Designing a minibinder against a Nocardia DUF3558 protein

The surface that this minibinder covers on its target, a DUF3558 domain-containing protein from Nocardia, comprises a set of strands, a neighbouring helix and their adjoining loops. The strands mix methionine, valine and tyrosine with polar asparagine and threonine, while the helix presents a leucine among charged and polar side chains. All structures and binding effects described here are computed predictions, and experiments might show otherwise.

Target sequence: MGARAAVTAFVAFAVLATTAGCGRTVSGTAEPAGGSGVNMNFDKLLRECEVVSQPEIAKATGAQEVMGSFNGAVCMWNLVGAPGGDAMATLNWYEMGTLTTEKQNNDRLGYITTDANVQGRRSIQVQRPNDPDSCGVMAPAADTGIIGWWVNYRPGAHPNPCDPAKKLAELTLNLAR

Starting binder sequence: QSPYEKFMELRDEAISEFLKKNPDGSLIQEAYEEFKKKYPKEVKKFTEDQAWMMFESAFRLAQ

Predicted structure:
């Protein structure tokens, strides 16, 4: 019987901030021409990224400047000069989503879900294991549908990421009414 | 073509192909790992958080 004492693959992890500020580049979100054709679903999708203004996102997250983009499925913002370095926020809006499905999805990924409340609505707070720098808050938006805000700070000194994620969810529900 | 536009094009193709083989969509993590393996250069232009959020959001919308 061979004794296998193979222990520990060392993954040298360099915490390198490789997202150096290219924040001067204008976001690449193209506004579709089309006018009233977007007044139903398409206009709502484009407006989802504009519901909370960039100054409000900066204020909630502690960023000096916010640069956003829309990629057809998610709103993303670069949080330039955030506490601890450049960070990220995202907004997802799932029109057919439910909290039950979102909890199941997060549980399958091994994420930690915690019961939360956003403006009287049952919600969930989501954190990745061993990741104190990131947090998601998911809340019901309408009769059906889920919004989800994530804030991902760089490791180091920063606010609790759950606080701005919850604040952004609150703002979204107030402004989208 | 921007890196975002290229990512979205390849992402949407990969999701469509994956869902043809696995129509239930329960295997999002496997779909994502296949996508990363197939297009490592394009994916590495983004942080892991960015790439995951862009892929996961589109995968869920495609179901």
């Amino acid at each position: 019987m061979g004794a296998r004492a193979a222990v520990t693959a060392f993954v040298a992890f360099a915490v390198l901030a490789t997202t150096a500020g290219c924040g001067r580049t204008v976001s690449g979100t193209a506004e579709p021409a089309g006018g009233s054709g977007v007044n139903m679903n398409f206009d709502k999708l484009l407006r989802e990224c504009e519901v909370v203004s960039q100054p409000e996102i900066a204020k909630a997250t502690g960023a000096q400047e916010v640069m956003g983009s829309f990629n057809g499925a998610v709103c993303m913002w670069n949080l330039v000069g955030a506490p601890g370095g450049d960070a990220m926020a995202t907004l997802n809006w799932y029109e057919m989503g439910t909290l039950t499905t979102e909890k199941q999805n997060n549980d399958r990924l091994g994420y930690i879900t915690t019961d939360a409340n956003v403006q009287g609505r049952r919600s969930i707070q989501v954190q990745r294991p061993n990741d104190p720098d990131s947090c998601g808050v998911m809340a019901p938006a309408a009769d059906t549908g889920i919004i989800g805000w994530w804030v991902n700070y760089r490791p180091g000194a920063h606010p609790n990421p759950c606080d701005p994620a919850k604040k952004l969810a609150e703002l979204t529900l107030n402004l989208a009414r | 073509q921007s890196p975002y536009e290229k990512f979205m094009e390849l992402r949407d193709e990969a999701i469509s192909e994956f869902l043809k083989k696995n129509p239930d969509g329960s295997l999002i993590q496997e779909a994502y790992e296949e996508f990363k393996k197939k297009y490592p250069k394009e994916v590495k232009k983004f942080t892991e958080d960015q790439a995951w959020m862009m892929f996961e959001s589109a995968f869920r919308l495609a179901q």

The starting binder engages mainly through helix 4. Its Gln50, Met53, Met54 and Ser57 lie against the target's strands, while its Asp49 and Arg60 form salt bridges with target Arg128 and Glu102, respectively. Each variant is made by mutating the reference, meaning the best binder so far, and is compared with it.

The combination R11S, I28D and R60L is predicted to destabilize the complex, and yields no reliable pose. In the reference, binder Arg11 in helix 1 hydrogen-bonds to the backbone of target Asn71, and binder Arg60 lies against target Tyr94 while pairing with Glu102. Binder Ile28 in helix 2 has no persistent contact. Losing the arginines plausibly matters, but the individual effects cannot be separated.

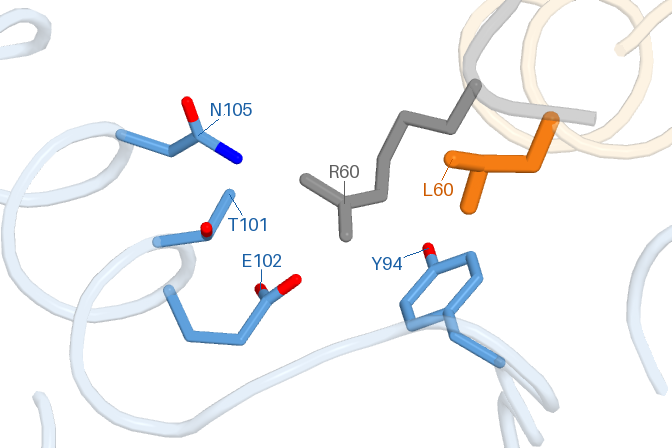
R60L beside target Tyr94, Glu102 and Asn105, with the old side chain gray, the new one orange and target residues blue, as in all close-ups. These views use one predicted model apiece and draw its polar contacts as dashes; only those that persist from model to model count as bonds in the text.

S57Q alone gives weaker predicted binding. Binder Ser57 rests on target Ala73 and hydrogen-bonds to Asn92. Glutamine can also form hydrogen bonds but may be too long here, although the variant's placement is too uncertain to confirm this.

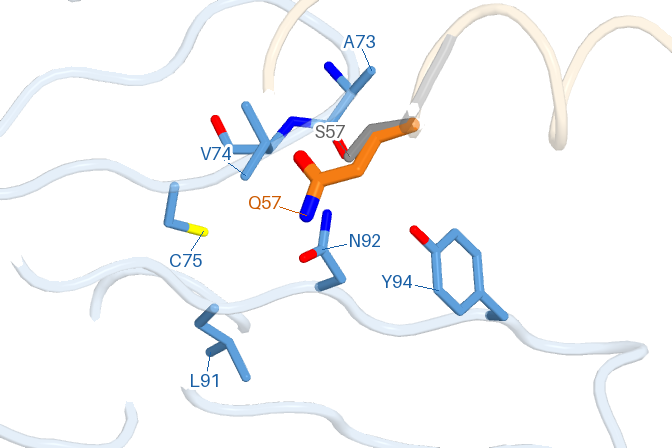
S57Q with target Ala73, Val74, Asn92 and Tyr94.

With S57R, predicted affinity is also lower, and no dependable pose emerges. A long, charged side chain probably struggles to reproduce serine's close approach to target Ala73 and Asn92.

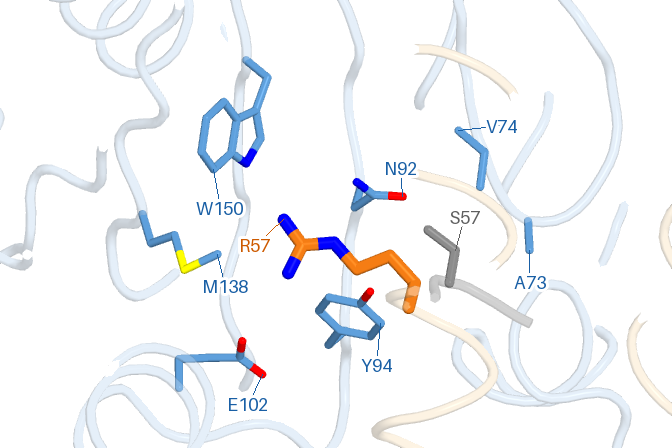
S57R among target Ala73, Asn92, Tyr94 and Glu102.

The variant carrying Y4F, M8L and M54K is a poorer predicted binder, with an unresolved binding mode. In the reference's helix 1, Tyr4 grazes target Ser69 and Met8 contacts target Asn71, while binder Met54 covers target Asn71 and Met76. Placing a lysine charge against methionine is a likely cost, though the helix 1 mutations may contribute.

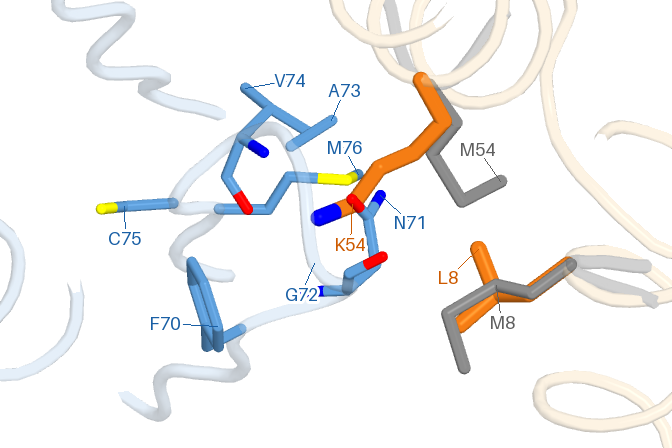
M54K and M8L near target Asn71, Gly72 and Met76.

Together, R11K, Q50N and R60D are predicted to be deleterious. Without a trustworthy pose, only the old contacts offer clues. Aspartate at binder position 60 would face the like charge of target Glu102, a shorter residue at 50 might not reach target Met76 and Met88, and lysine at 11 might lose the bond to target Asn71.

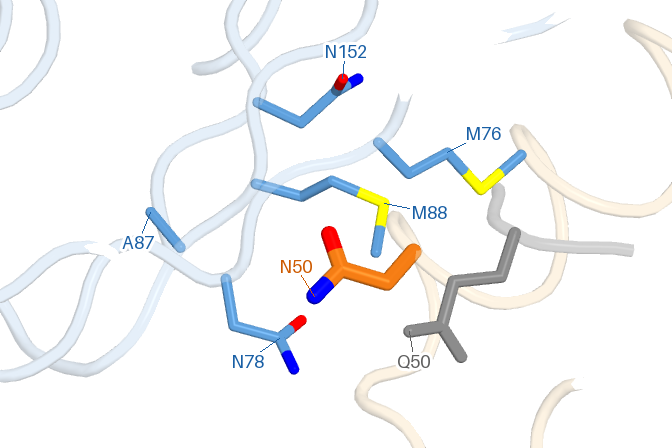
Q50N with target Met76, Met88 and Asn152.

Q29M, in helix 2, lowers predicted affinity. Binder Gln29 leans on target Leu109, which would seem a suitable partner for methionine. The variant cannot be placed with confidence, and the contacts do not explain the result.

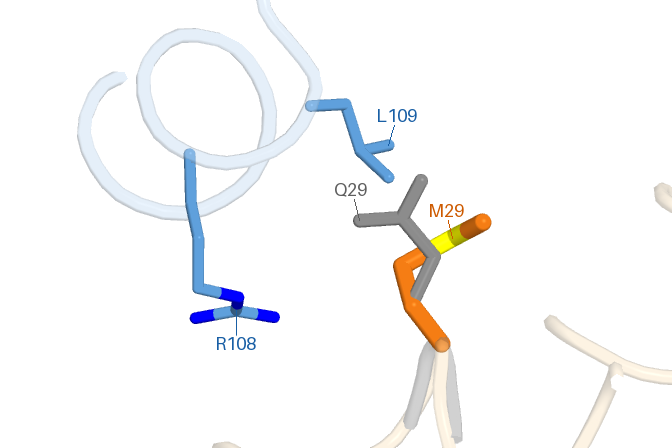
Q29M beside target Arg108 and Leu109.

Q50E is predicted to stabilize the complex, and this variant becomes the reference. Binder Glu50 sits against target Met76 and Met88, just as the similarly shaped glutamine does. The added negative charge may be responsible, but no new interaction at this position accounts for the gain.

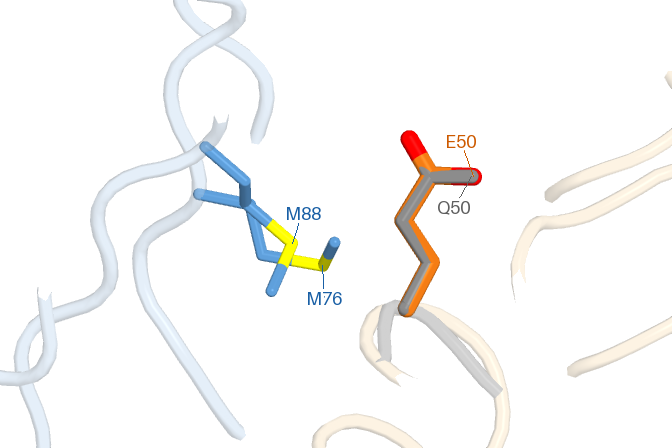
Q50E against target Met76 and Met88.

Combining S26K, E48D and S57H makes predicted binding much weaker and leaves the pose undetermined. In the reference, binder loop residue Ser26 contacts target Arg108, and binder Glu48 in helix 4 has no lasting partner. Binder Ser57 fits against target Ala73 and Val74 while bonding to Asn92. Histidine might crowd that site in this background, but none of the mutations is isolated.

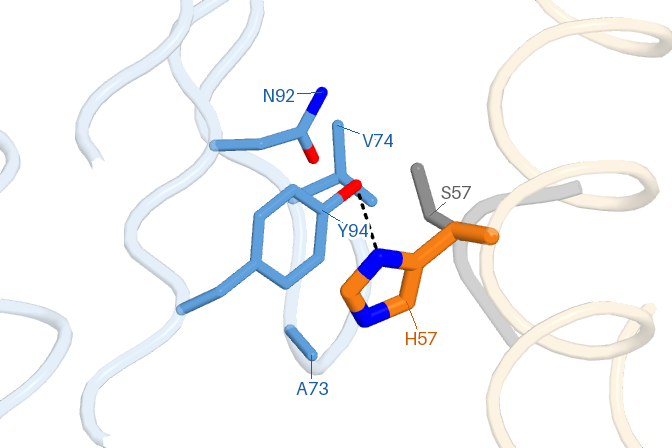
S57H with target Ala73, Val74, Asn92 and Tyr94.

Combining E30K, M53A and S57H gives a better predicted binder, and all three mutations are carried forward. The binder adopts a different pose, in which His57 keeps the hydrogen bond to target Asn92 and packs against Ala73, Val74, Asn92 and Tyr94. Whereas binder Met53 rests on target Thr90, Ala53 only skims the strands. Position 30, in helix 2, makes no steady contact with either side chain. Since glutamine, arginine and histidine at 57 all appear in poorer variants that retain Met53, trimming residue 53 may allow a pose that accommodates the ring. This coupling remains an inference, because the accompanying mutations differ too.

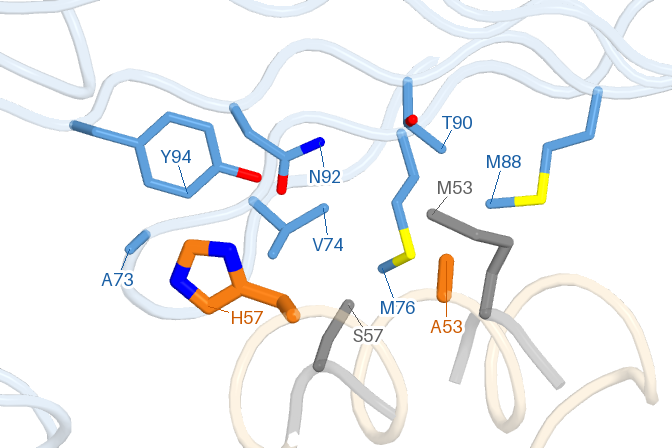
S57H and M53A over target Val74, Met76, Thr90, Asn92 and Tyr94.

E56M, in helix 4, is predicted to destabilize the complex greatly. In the new reference, binder Glu56 forms a salt bridge with target Arg128 and both packs against and hydrogen-bonds to Tyr111. Methionine can replace neither polar interaction and merely brushes target Tyr94. The pose shifts, and among other changes binder Ser26 loses a backbone hydrogen bond to target Arg108 and binder Phe59 leaves target Leu109. Binder Asp49 takes over the pairing with target Arg128, apparently without making up the loss.

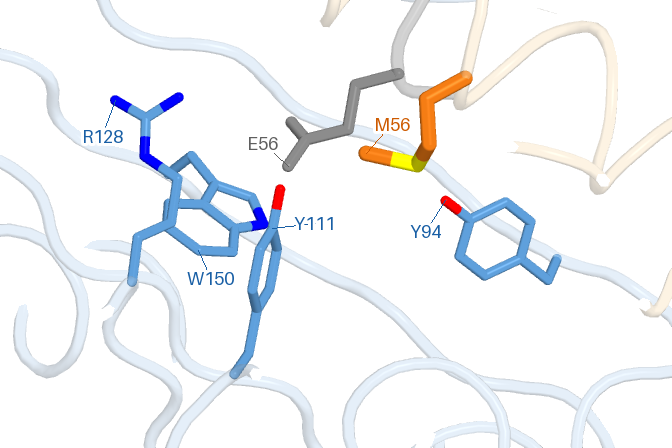
E56M near target Tyr94, Tyr111 and Arg128.

E5K is predicted to be neutral and is not retained. Although the pose shifts, neither side chain at this helix 1 position steadily engages the target, which probably explains why charge reversal is tolerated.

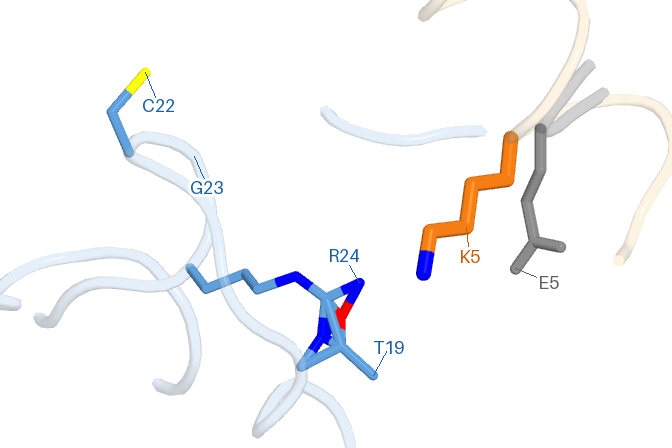
E5K with target Thr19, Cys22, Gly23 and Arg24.

For the variant with E5Q, G25S and H57Q, predicted affinity is far lower. Binder Gln57 still hydrogen-bonds to target Asn92 and touches Val74, but lacks the ring's packing against Ala73, Asn92 and Tyr94. In the shifted pose, binder Ser25 contacts target Arg108, binder Gln63 gains contact with target Asn105, and position 5 stays unengaged. A hydrogen bond alone may therefore be insufficient at 57, although losing the loop glycine could also be responsible.

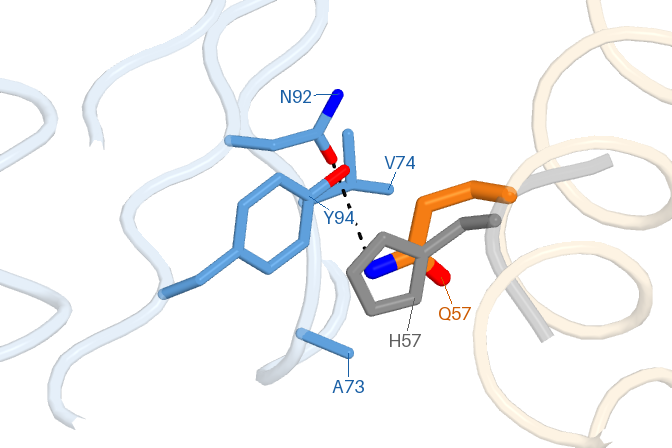
H57Q with target Ala73, Val74, Asn92 and Tyr94.

G25E by itself is predicted to be strongly deleterious, and no credible pose results. Binder Gly25 makes only glancing contact with target Arg108 and Leu109, so there is little packing to lose. More likely, the loop needs glycine's backbone freedom or has little room for a side chain, and either would fit the preceding variant too.

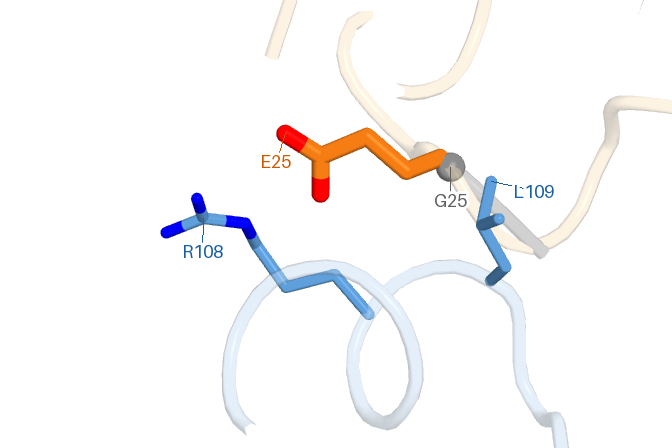
G25E beside target Arg108 and Leu109.

E56D produces a much poorer predicted binder, whose position on the target is uncertain. Aspartate keeps the charge but is one methylene shorter. Taken with E56M, this suggests that target Tyr111 and Arg128 call for both a carboxylate and the reach of glutamate.

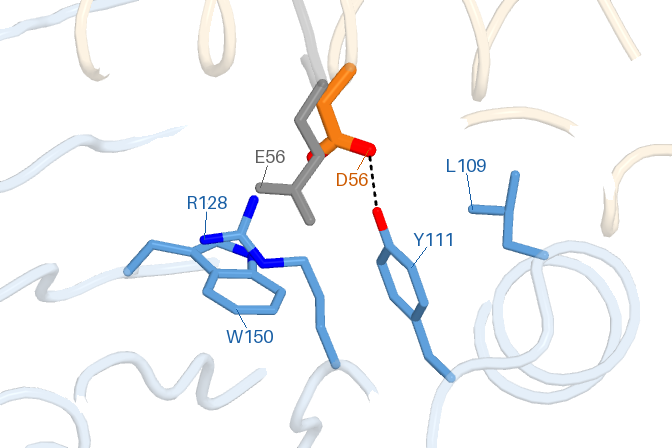
E56D near target Leu109, Tyr111 and Arg128.

E5S leaves predicted binding essentially unchanged, and the reference stands. The pose moves, but binder position 5 again has no regular partner on the target, consistent with its indifference to lysine.

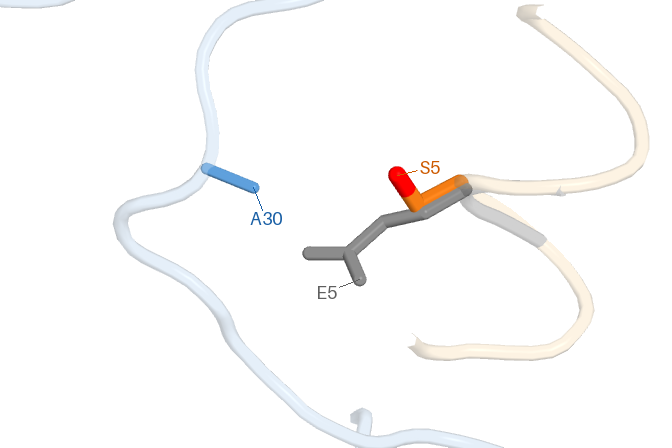
E5S with target Ala30.

With S26K alone, predicted binding is stronger, and the mutation joins the reference. As the pose adjusts, binder Lys26 preserves the backbone-to-backbone hydrogen bond with target Arg108 and adds packing against Gly110, plausibly through its longer side chain. The earlier loss with S26K, E48D and S57H thus probably reflects the other mutations or the earlier pose.

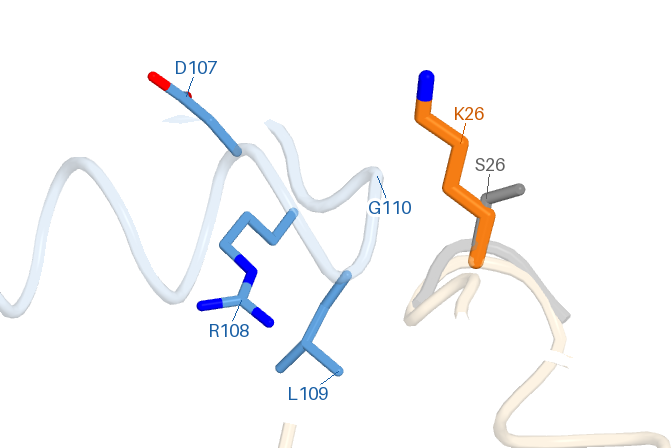
S26K alongside target Asp107, Arg108, Leu109 and Gly110.

W52F, in helix 4, has about the same predicted affinity as the reference and is not adopted. Binder Trp52 lightly touches target Tyr111 and Arg128, whereas phenylalanine settles against Arg128. Binder His57 meanwhile loses its packing against target Asn92, so the changes may offset each other.

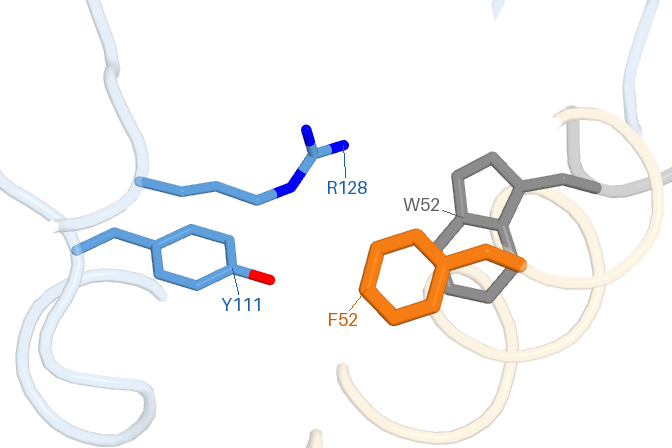
W52F beside target Tyr111 and Arg128.

The best design overall carries S26K, E30K, Q50E, M53A and S57H. It is a far better predicted binder than the starting design, and its interface is modelled with confidence.

Final binder sequence: QSPYEKFMELRDEAISEFLKKNPDGKLIQKAYEEFKKKYPKEVKKFTEDEAWAMFEHAFRLAQ

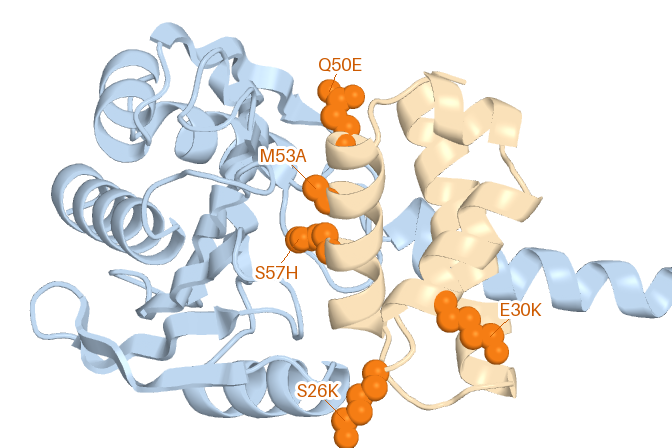
The whole final complex, with the target pale blue, the binder pale orange and side chains that differ from the start as orange spheres.

On this target, the predictions favor an interface carried by binder helix 4. Position 56 is best served by glutamate, reaching target Tyr111 and Arg128. Histidine at 57 combines a hydrogen bond to target Asn92 with packing on Ala73, Val74 and Tyr94, although its advantage appears only alongside binder Ala53 and Lys30. Binder Glu50, preferred over glutamine, joins Ala53 and Met54 in covering target Met76. Binder Arg60 pairs with target Glu102 and hydrogen-bonds to Asn106, while binder Ile28 and Phe59 supply hydrophobic contact with target Leu109. In the binder loop, the predictions favor Gly25 followed by Lys26, which meets target Arg108 and Gly110.

The predictions disfavor shortening binder Glu56 or removing its carboxylate, adding a side chain at 25, placing methionine at 29 in the starting design, and enlarging residue 57 while Met53 remains. Replacing binder Met54 or Arg60 also looks unfavorable, though that evidence comes only from combined mutations. Binder position 5 tolerates lysine or serine, and position 52 accepts either tryptophan or phenylalanine, with little change in predicted binding.